Designing an antibody against a Rickettsia PD-(D/E)XK nuclease superfamily protein

Let's begin with a tyrosine. It sits on the last strand of our target, a PD-(D/E)XK nuclease superfamily protein from an unclassified Rickettsia, and three loops of the starting antibody's heavy chain meet around its ring. Nearby lie a hydrophobic patch and a helix carrying both positive and negative charges. Every structure and outcome here is a computer prediction, and nothing has been measured in an assay.

Here is the target: MLGLINTLASDYIIDSERETGSGRADIMLIPRAGKQDNAIIIEYKICKSPEELESVAREGLEQIAKKRYEAKIKEYSHVQKIIKISMAFCGKEVALEYQL

Here is the starting antibody Fv, our first lead: VH: QVQLQESGGDLVKPGGSLRLSCAASGFNLNDYLMNWVRQAPGKGLEWLSSIIVNNLFPNYADSVKGRFTISRDNAKNSLYLQMNSLRAEDTAVYYCARDPQRYSDEDDGGYWGQGTLVTVSS VL: QSALTQPPSASGSPGQSVTISCTGTSSDVRYYDYISWYQQHPGKAPKLMIYEVSKRPSGVPDRFSGSKSGNTASLTVSGLQAEDEADYFCSSYLYSLREVFGGGTKLTVL

In silico complex, binder last:
């Protein structure tokens, strides 16, 4: 995850937040003017078992909606769309949900 | 009027390379999970690769990992599959497809192009 | 590493109903709410008939229906018509977001 984020820094303003003890992190990627026009919000969580992957990923989309990231992104007038991504991890296994 | 149109299929020799293109109209490719799927003559469907959002999350079937690269160009609204080190078993019709299972209430999902034929033969 | 099994063939008479099964045979299949069904006529691209287990895209007749129970999804085609004769594929996802297709079922309308 961190290696991917580092390669994006030239195209995006990256704002990330990690909650202590929860295994959850939020990443906001705001395109720099003249690069791309979609902002991306990623929430990811680490699960203890594979059985939880789908439900945790679905819950992550709801958490993005509750946190009102849209207000912060509206400060950037060049952003036209916000793509919401939720990822759940258990070892090498991943579930992904997204909303356009 | 969502449309996907593949191109670039050809006859190539083993070990060769080929780049497939998929032109999209009626929607923005960058807003969807996109797939490449192939079908060998007389056989079933084999998923090859998917990509979502700005080239961030490419994924590959084990059969093509390391040889094929998925990408998209947002300015051209086009999806690509770069195929290297081609083998006879890569002979198939190649489809690009938009994922049907996501949370857009304005779209029924699931669109496929008509396919482009790749033949790998001496 | 395919994990979806379909019967190789199915048949029914015009006006009757046929059900095609799609069974996850591996614990790697995790996305049971994301099962899709595709129809493919000879020489044509696949057409989406059912997604998310039971949802029909616009333009697909309601005589096509989908369901699941446990590890098995089912496509039911009622009121069989000659044009329903085709190959039918199910699909779902493995843990690593890799899509997998069933082997396909050839539906014959007698």
């Amino acid at each position: 995850m961190l290696g991917l984020i580092n390669t994006l820094a030239s195209d995006y303003i990256i704002d990330s937040e990690r909650e202590t003890g929860s295994g959850r992190a939020d990443i906001m990627l705001i395109p720099r003017a003249g690069k791309q026009d979609n902002a991306i919000i990623i929430e990811y969580k680490i699960c203890k078992s594979p059985e939880e992957l789908e439900s945790v990923a679905r819950e992550g989309l709801e958490q993005i909606a509750k946190k009102r990231y849209e207000a912060k992104i509206k400060e950037y007038s060049h952003v036209q769309k916000i793509i919401k991504i939720s990822m759940a991890f258990c070892g090498k296994e991943v579930a992904l949900e997204y909303q356009l | 009027q969502v449309q996907l149109q593949e191109s670039g299929g050809d006859l190539v020799k083993p070990g060769g390379s080929l780049r497939l293109s998929c032109a999209a109209s009626g929607f923005n490719l960058n807003d969807y999970l996109m797939n490449w799927v192939r079908q060998a003559p007389g056989k079933g469907l084999e998923w090859l690769s998917s990509i979502i959002v700005n080239n961030l999350f490419p994924n590959y079937a084990d059969s093509v990992k390391g040889r094929f690269t998925i990408s998209r160009d947002n300015a051209k609204n086009s999806l690509y599959l770069q195929m290297n080190s081609l083998r006879a078993e890569d002979t198939a019709v190649y489809y690009c497809a938009r994922d049907p299972q996501r949370y857009s209430d304005e779209d029924d999902g699931g669109y496929w192009g008509q396919g482009t034929l790749v033949t790998v033969s001496s | 590493q395919s994990a979806l099994t379909q019967p190789p063939s199915a048949s029914g008479s015009p006006g009757q109903s046929v059900t095609i099964s799609c069974t996850g045979t591996s614990s790697d299949v995790r996305y049971y709410d994301y099962i899709s069904w595709y129809q493919q006529h000879p020489g044509k691209a696949p057409k989406l008939m059912i997604y998310e287990v039971s949802k029909r895209p616009s333009g697909v007749p309601d005589r096509f229906s989908g369901s699941k129970s446990g590890n098995t999804a089912s496509l039911t085609v009622s009121g069989l018509q000659a044009e329903d004769e085709a190959d039918y594929f199910c699909s779902s996802y493995l843990y690593s977001l890799r899509e997998v297709f069933g082997g396909g079922t050839k539906l014959t309308v007698l």

Numbering runs sequentially along each chain, which makes that tyrosine target Tyr98. Residues labelled heavy or light belong to the antibody, whose binding loops are H1 to H3 and L1 to L3. Each round is made from the current lead and compared with it.

Round 1. We change heavy Leu56 to Ser, light Tyr31 to Ile and light Tyr95 to Ile. The leucine lies against target Leu4 and Leu8. Light Tyr31 touches target Ala95 and hydrogen-bonds to the backbone of target Leu96, while light Tyr95 rests on target Glu93. The variant scores far below the lead, and the model cannot place it reliably. Shedding hydrophobic surface and a hydrogen bond together is probably costly, but we cannot apportion the blame.

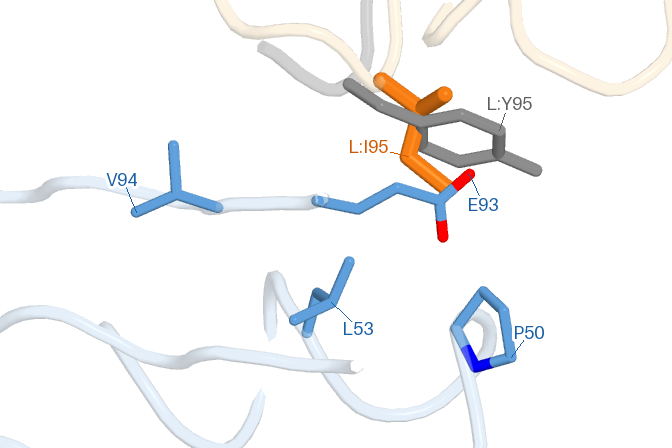
An overlay shows light Tyr95 to Ile near target Pro50, Leu53, Glu93 and Val94, with the old side chain gray, the new one orange and the target's residues blue. These views use one predicted model apiece and draw its polar contacts as dashes; the text counts only contacts that most of the models share.

Round 2. In L1, we change light Asp33 to Phe. The aspartate forms a salt bridge with target Arg58 but sits near the like charge of target Glu54. Predicted binding is about the same, and the lead stays. The ring leans on both residues, so perhaps new packing and relief from repulsion offset the lost bridge.

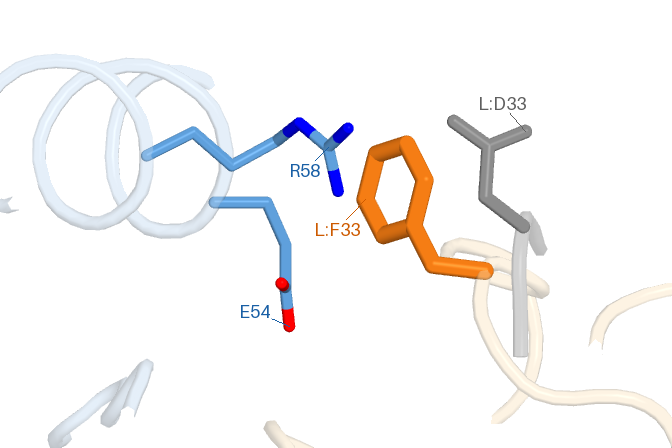
Light Asp33 to Phe is shown beside target Glu54 and Arg58.

Round 3. Next come heavy Asp31 to Glu, heavy Arg102 to Leu and light Asp33 to Tyr. Heavy Asp31 hydrogen-bonds to target Asn38 and pairs with target Lys81, heavy Arg102 lies against target Tyr98, and light Asp33 pairs with target Arg58. The combination is computed to be highly unfavorable and yields no dependable structure. Glutamate keeps the charge but reaches farther, which may disturb the polar contacts, though either other replacement could be responsible.

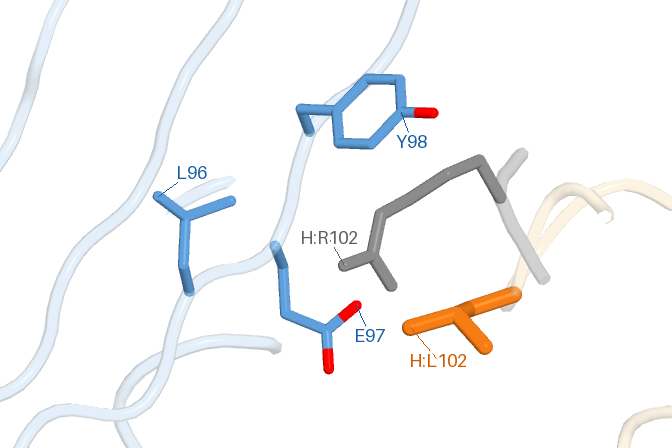
An overlay shows heavy Arg102 to Leu near target Leu96, Glu97 and Tyr98.

Round 4. Now we take heavy Arg102 to Leu alone, at the H3 contact with target Tyr98. It is predicted to impair binding, though less than the triple replacement did. The pose is again uncertain. Arginine's length and positive charge may suit an aromatic ring with an acidic neighbor, target Glu97, better than a short, branched hydrocarbon does.

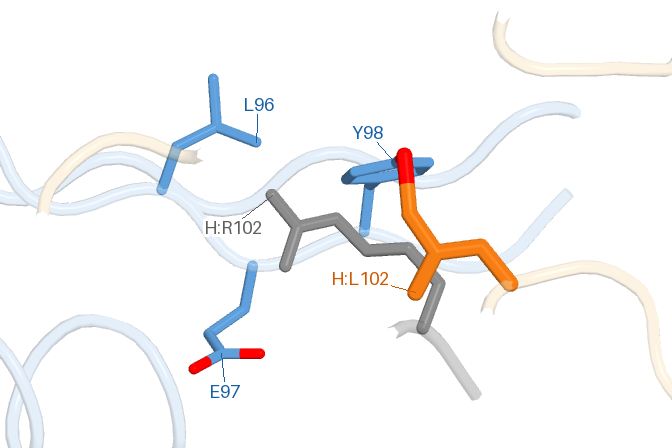
Heavy Arg102 to Leu is shown near target Leu96, Glu97 and Tyr98.

Round 5. We change heavy Tyr32 to His, heavy Gln101 to Glu and light Tyr31 to Arg. The first grazes target Leu100, the second has no lasting contact, and the third meets target Ala95 and Leu96. The variant scores level with the lead, which we keep. The new arginine forms salt bridges with target Glu54 and Glu97, while both heavy replacements only skim the target. Those bridges may simply balance the lost tyrosine contacts and some packing lost in H2.

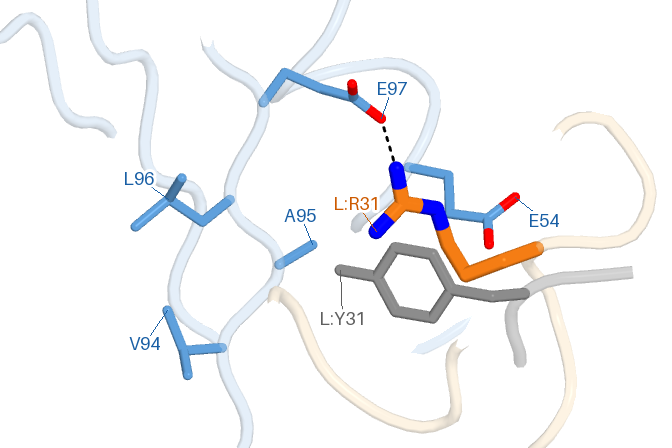
Light Tyr31 to Arg is shown with target Glu54, Val94, Ala95, Leu96 and Glu97.

Round 6. Here we have heavy Asp31 to Ala, heavy Leu33 to His and light Tyr95 to Phe. The old residues touch, respectively, target Asn38 and Lys81, target Tyr98, and target Glu93. By the model, this variant is less likely to bind, and its position is unresolved. Alanine cannot keep the aspartate's polar contacts, and histidine puts a polar ring where leucine fitted; either might matter.

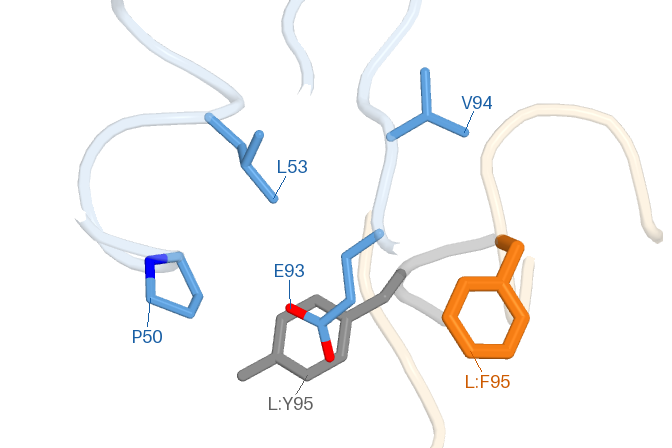
Light Tyr95 to Phe is shown near target Pro50, Leu53, Glu93 and Val94.

Round 7. We change heavy Ile52 to Val, heavy Phe57 to Val and light Ser96 to Phe. The isoleucine touches target Tyr98, heavy Phe57 covers target Ile42, Ile85 and Met87, and the serine brushes target Val94. The result is far inferior by the score, with no trustworthy pose. Shrinking two H2 side chains plausibly leaves the hydrophobic patch underfilled.

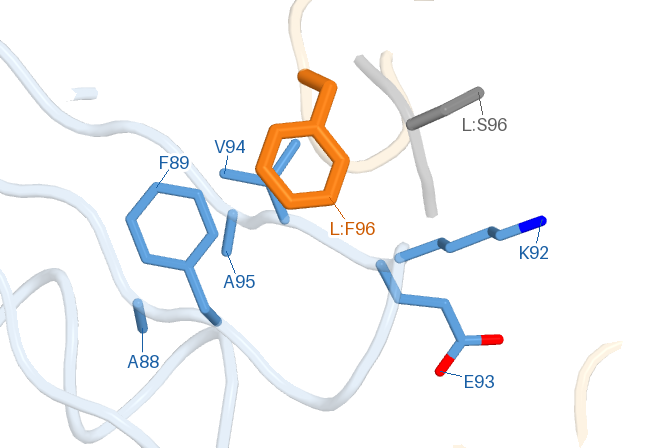
An overlay shows light Ser96 to Phe near target Phe89, Glu93, Val94 and Ala95.

Round 8. We combine heavy Asn54 to Asp, heavy Pro58 to Ala and light Ser96 to Phe. The asparagine hydrogen-bonds to target Tyr12 and Gln36, the proline makes no regular contact, and the serine just reaches target Val94. This set is predicted to improve binding and becomes the current lead. The aspartate keeps only the bond to target Tyr12, and the alanine stays clear. Light Phe96 settles onto target Val94 and Leu96, and heavy Phe57 now reaches that leucine too. Better hydrophobic coverage is a likely contributor, although three things changed together.

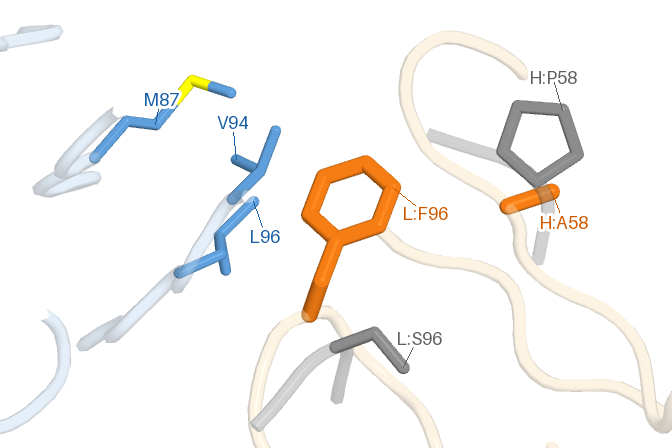
An overlay shows light Ser96 to Phe and heavy Pro58 to Ala near target Met87, Val94 and Leu96.

Round 9. We change light Phe96 to Leu, at the L3 position spanning target Val94 and Leu96. The replacement is computed to be unfavorable, so phenylalanine stays. Leucine reaches only the valine, suggesting that this spot wants the breadth of a ring as well as hydrophobicity.

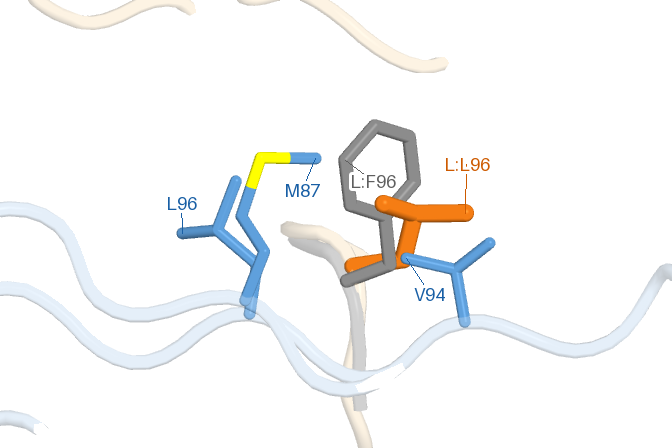
Light Phe96 to Leu is shown beside target Met87, Val94 and Leu96.

Round 10. In H3, we take heavy Gln101 to Glu. In the current lead, the glutamine hydrogen-bonds to the backbone of target Leu100. The variant scores above the lead and replaces it. Yet the glutamate only grazes target Tyr98. Elsewhere, heavy Asn30 gains a hydrogen bond to target Gln36 and heavy Phe57 reaches target Met1, while heavy Asp31 loses its salt bridge. The contacts offer no clear explanation, and this replacement was also part of the neutral set in round 5.

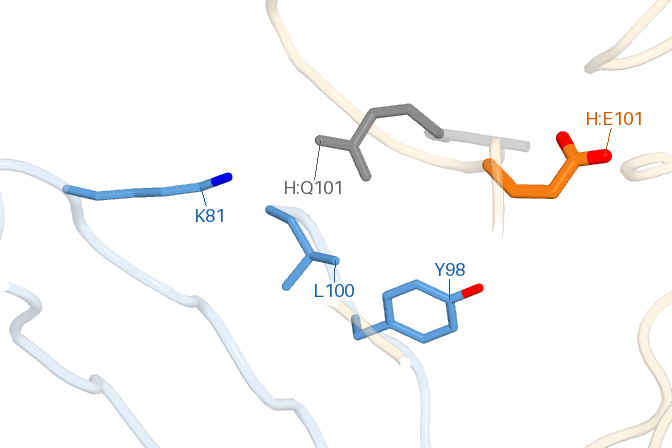
Heavy Gln101 to Glu is shown near target Lys81, Tyr98 and Leu100.

Round 11. We change light Asp33 to Gly, where the aspartate still pairs with target Arg58. The model makes this variant less likely to bind, and we leave it behind. Glycine has no lasting contact. Since phenylalanine was tolerated earlier, the cost may come from having no side chain here, or from a looser loop, more than from losing the charge.

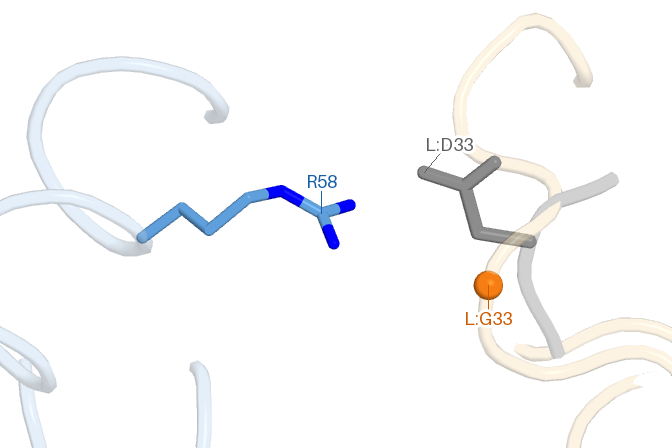
Light Asp33 to Gly is shown opposite target Arg58.

Round 12. We change light Asp33 to Glu, light Tyr93 to Glu and light Leu97 to Trp. The aspartate pairs with target Arg58. The tyrosine touches target Tyr98 and hydrogen-bonds to the backbone of target Leu96, a residue the leucine brushes. These replacements are predicted to impair binding severely, and no reliable complex emerges. A charge in place of the aromatic ring may suit this strand poorly, and tryptophan may crowd it.

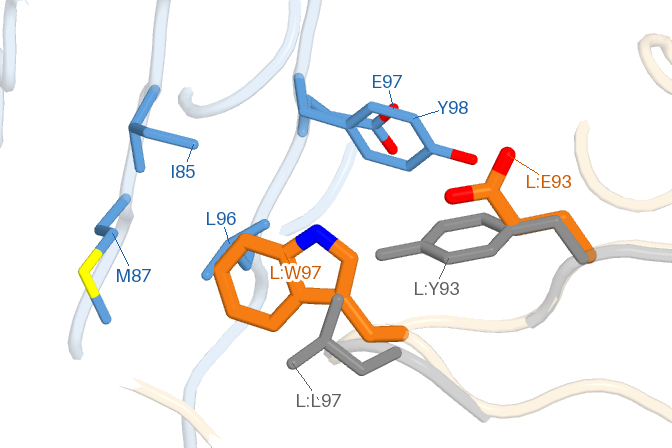
An overlay shows light Tyr93 to Glu and light Leu97 to Trp near target Met87, Leu96, Glu97 and Tyr98.

Round 13. Next are heavy Asp31 to Leu, heavy Phe57 to Lys and light Tyr93 to Lys. The aspartate touches target Lys81, the phenylalanine covers target Met1, Ile42, Met87 and Leu96, and the tyrosine meets target Leu96 and Tyr98. The variant falls far below the lead by the score, without a settled pose. Putting two charges against largely hydrophobic surface is a likely cause, since lysine gives up its water reluctantly.

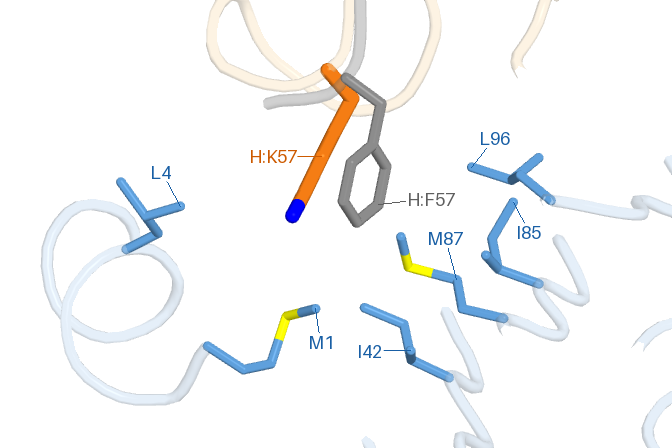
An overlay shows heavy Phe57 to Lys near target Met1, Ile42, Met87 and Leu96.

Round 14. We change heavy Asp105 to Thr, light Arg30 to Gly and light Tyr95 to Arg. The aspartate has no regular contact, light Arg30 rests on target Glu54, and the tyrosine now only skims target Glu54 and Val94. The set is computed to be favorable, and we carry all three forward. Threonine and glycine stay off the target. Light Arg95 forms salt bridges with target Glu54 and Glu93, hydrogen-bonds to the backbone of target Pro50, and lies along target Leu53 and Ala95. Its charged tip and long stem seem well matched to this spot, though it is not tested alone.

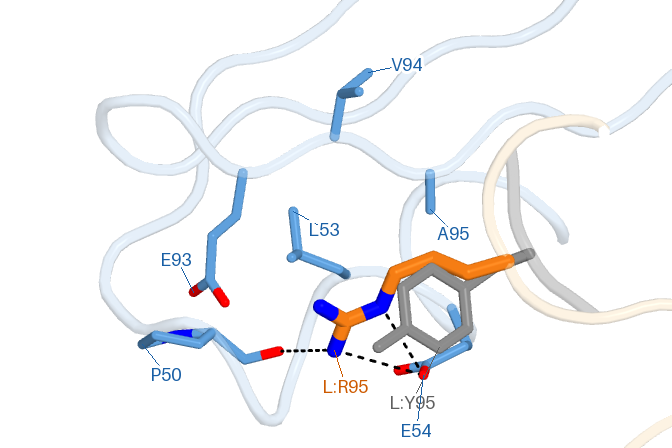
Light Tyr95 to Arg is shown with target Pro50, Leu53, Glu54, Glu93 and Ala95.

Round 15. We change heavy Tyr32 to His, heavy Leu33 to Arg and light Arg95 to Tyr. Heavy Tyr32 grazes target Leu100, heavy Leu33 touches target Tyr98, and light Arg95 bridges target Glu54 and Glu93. By the model, the variant is much less likely to bind. The histidine still grazes the same leucine, heavy Arg33 hydrogen-bonds to target Tyr98, and light Tyr95 keeps only target Ala95. The lost salt bridges probably matter, but so may the new charge in H1.

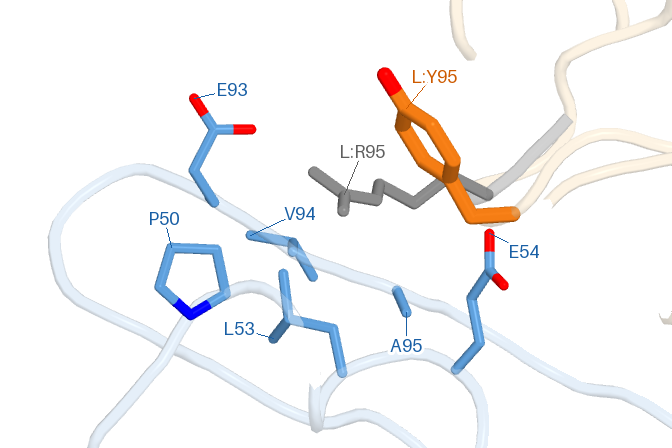
Light Arg95 to Tyr is shown with target Pro50, Leu53, Glu54, Glu93 and Ala95.

Round 16. Now come heavy Ile52 to Lys, heavy Tyr103 to Phe and light Tyr31 to Ser. The isoleucine touches target Tyr98 and Leu100, and heavy Tyr103 shares that leucine. Light Tyr31 now lies against target Glu54 and Arg58, hydrogen-bonding to the backbone of target Glu54 and Ser55. The combination is far inferior by the score, and its placement is uncertain. Lysine may fit the hydrophobic contact badly, and serine is probably too short to reach the helix.

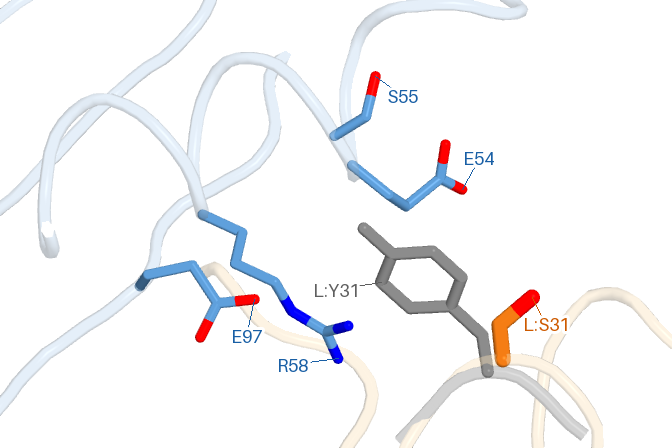
An overlay shows light Tyr31 to Ser near target Glu54, Ser55, Arg58 and Glu97.

Round 17. We change heavy Asp54 to Gly, light Tyr31 to Arg and light Tyr32 to Ile. The aspartate hydrogen-bonds to target Tyr12, close to the like charge of target Asp11. Light Tyr31 holds the target helix, and light Tyr32 brushes target Glu54, Arg58 and Glu97. This variant scores below the lead. Glycine and isoleucine lose touch, while arginine pairs with target Glu54. As in round 5, that pairing brings no net gain, and here it may not cover the lost hydrogen bonds.

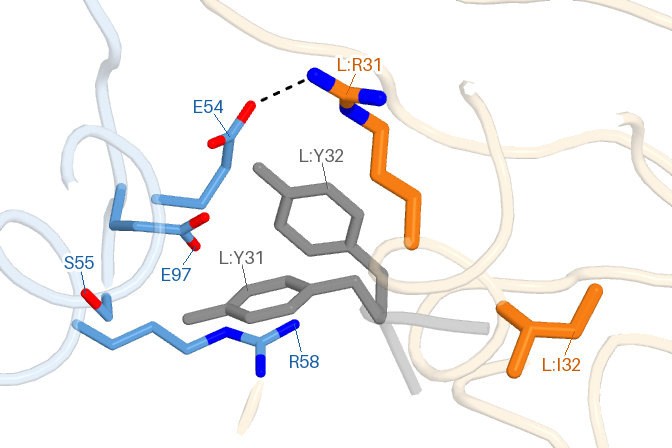
Light Tyr31 to Arg and light Tyr32 to Ile are shown near target Glu54, Ser55, Arg58 and Glu97.

Round 18. We change heavy Arg102 to Val, heavy Tyr103 to Ser and light Arg95 to Leu. Heavy Arg102 now pairs with target Glu97, lies against target Tyr98 and makes hydrogen bonds through its backbone to target Gln99 and Leu100. Heavy Tyr103 touches target Leu100, and light Arg95 bridges target Glu54 and Glu93. The set is computed to be strongly unfavorable, with no convincing pose. Removing both arginines likely leaves the target's glutamates short of partners.

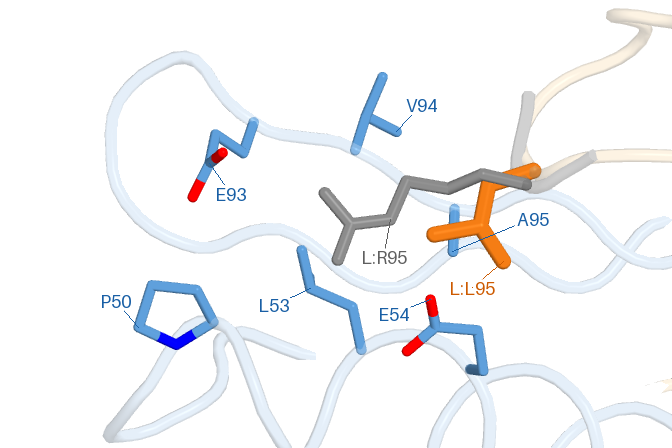
An overlay shows light Arg95 to Leu near target Pro50, Leu53, Glu54, Glu93 and Ala95.

The best design, then, is the lead from round 14. It carries heavy Asp54, Ala58, Glu101 and Thr105, with light Gly30, Arg95 and Phe96. It scores far above the start, although its predicted interface is only moderately confident.

Here is its sequence: VH: QVQLQESGGDLVKPGGSLRLSCAASGFNLNDYLMNWVRQAPGKGLEWLSSIIVDNLFANYADSVKGRFTISRDNAKNSLYLQMNSLRAEDTAVYYCARDPERYSTEDDGGYWGQGTLVTVSS VL: QSALTQPPSASGSPGQSVTISCTGTSSDVGYYDYISWYQQHPGKAPKLMIYEVSKRPSGVPDRFSGSKSGNTASLTVSGLQAEDEADYFCSSYLRFLREVFGGGTKLTVL

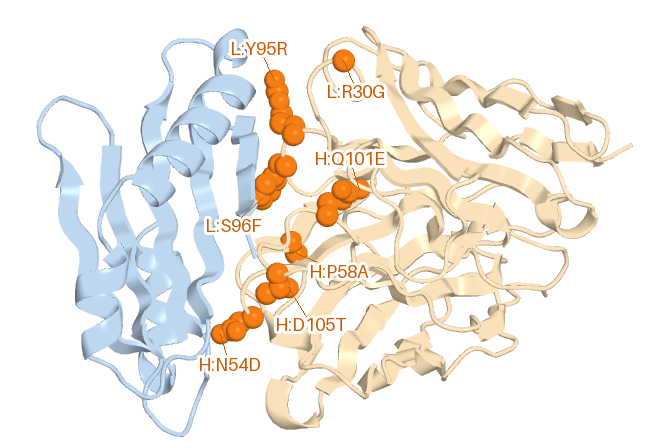
The whole final complex is shown with the target pale blue, the antibody pale orange and the side chains that differ from the start as orange spheres.

So what does this target want? The predictions favor broad hydrophobic side chains over its nonpolar patch: light Phe96 on target Val94 and Leu96, and heavy Phe57 on target Met1, Ile42, Met87 and Leu96, flanked by heavy Val53 and Leu56. Around target Tyr98, they favor keeping heavy Leu33, heavy Ile52 and light Tyr93.

For the glutamates, they favor long, positive side chains: heavy Arg102 at target Glu97, and light Arg95 between target Glu54 and Glu93. At the edges, hydrogen bonds come from light Tyr31 to the helix backbone, heavy Asp31 to target Asn38 and heavy Asp54 to target Tyr12.

The predictions argue against shrinking the hydrophobic contacts, putting charges on them, or trading either arginine for an uncharged residue. Single replacements support light Phe96, heavy Arg102, heavy Glu101 and keeping a side chain at light position 33. The rest is inferred from modelled contacts and from replacements made in groups.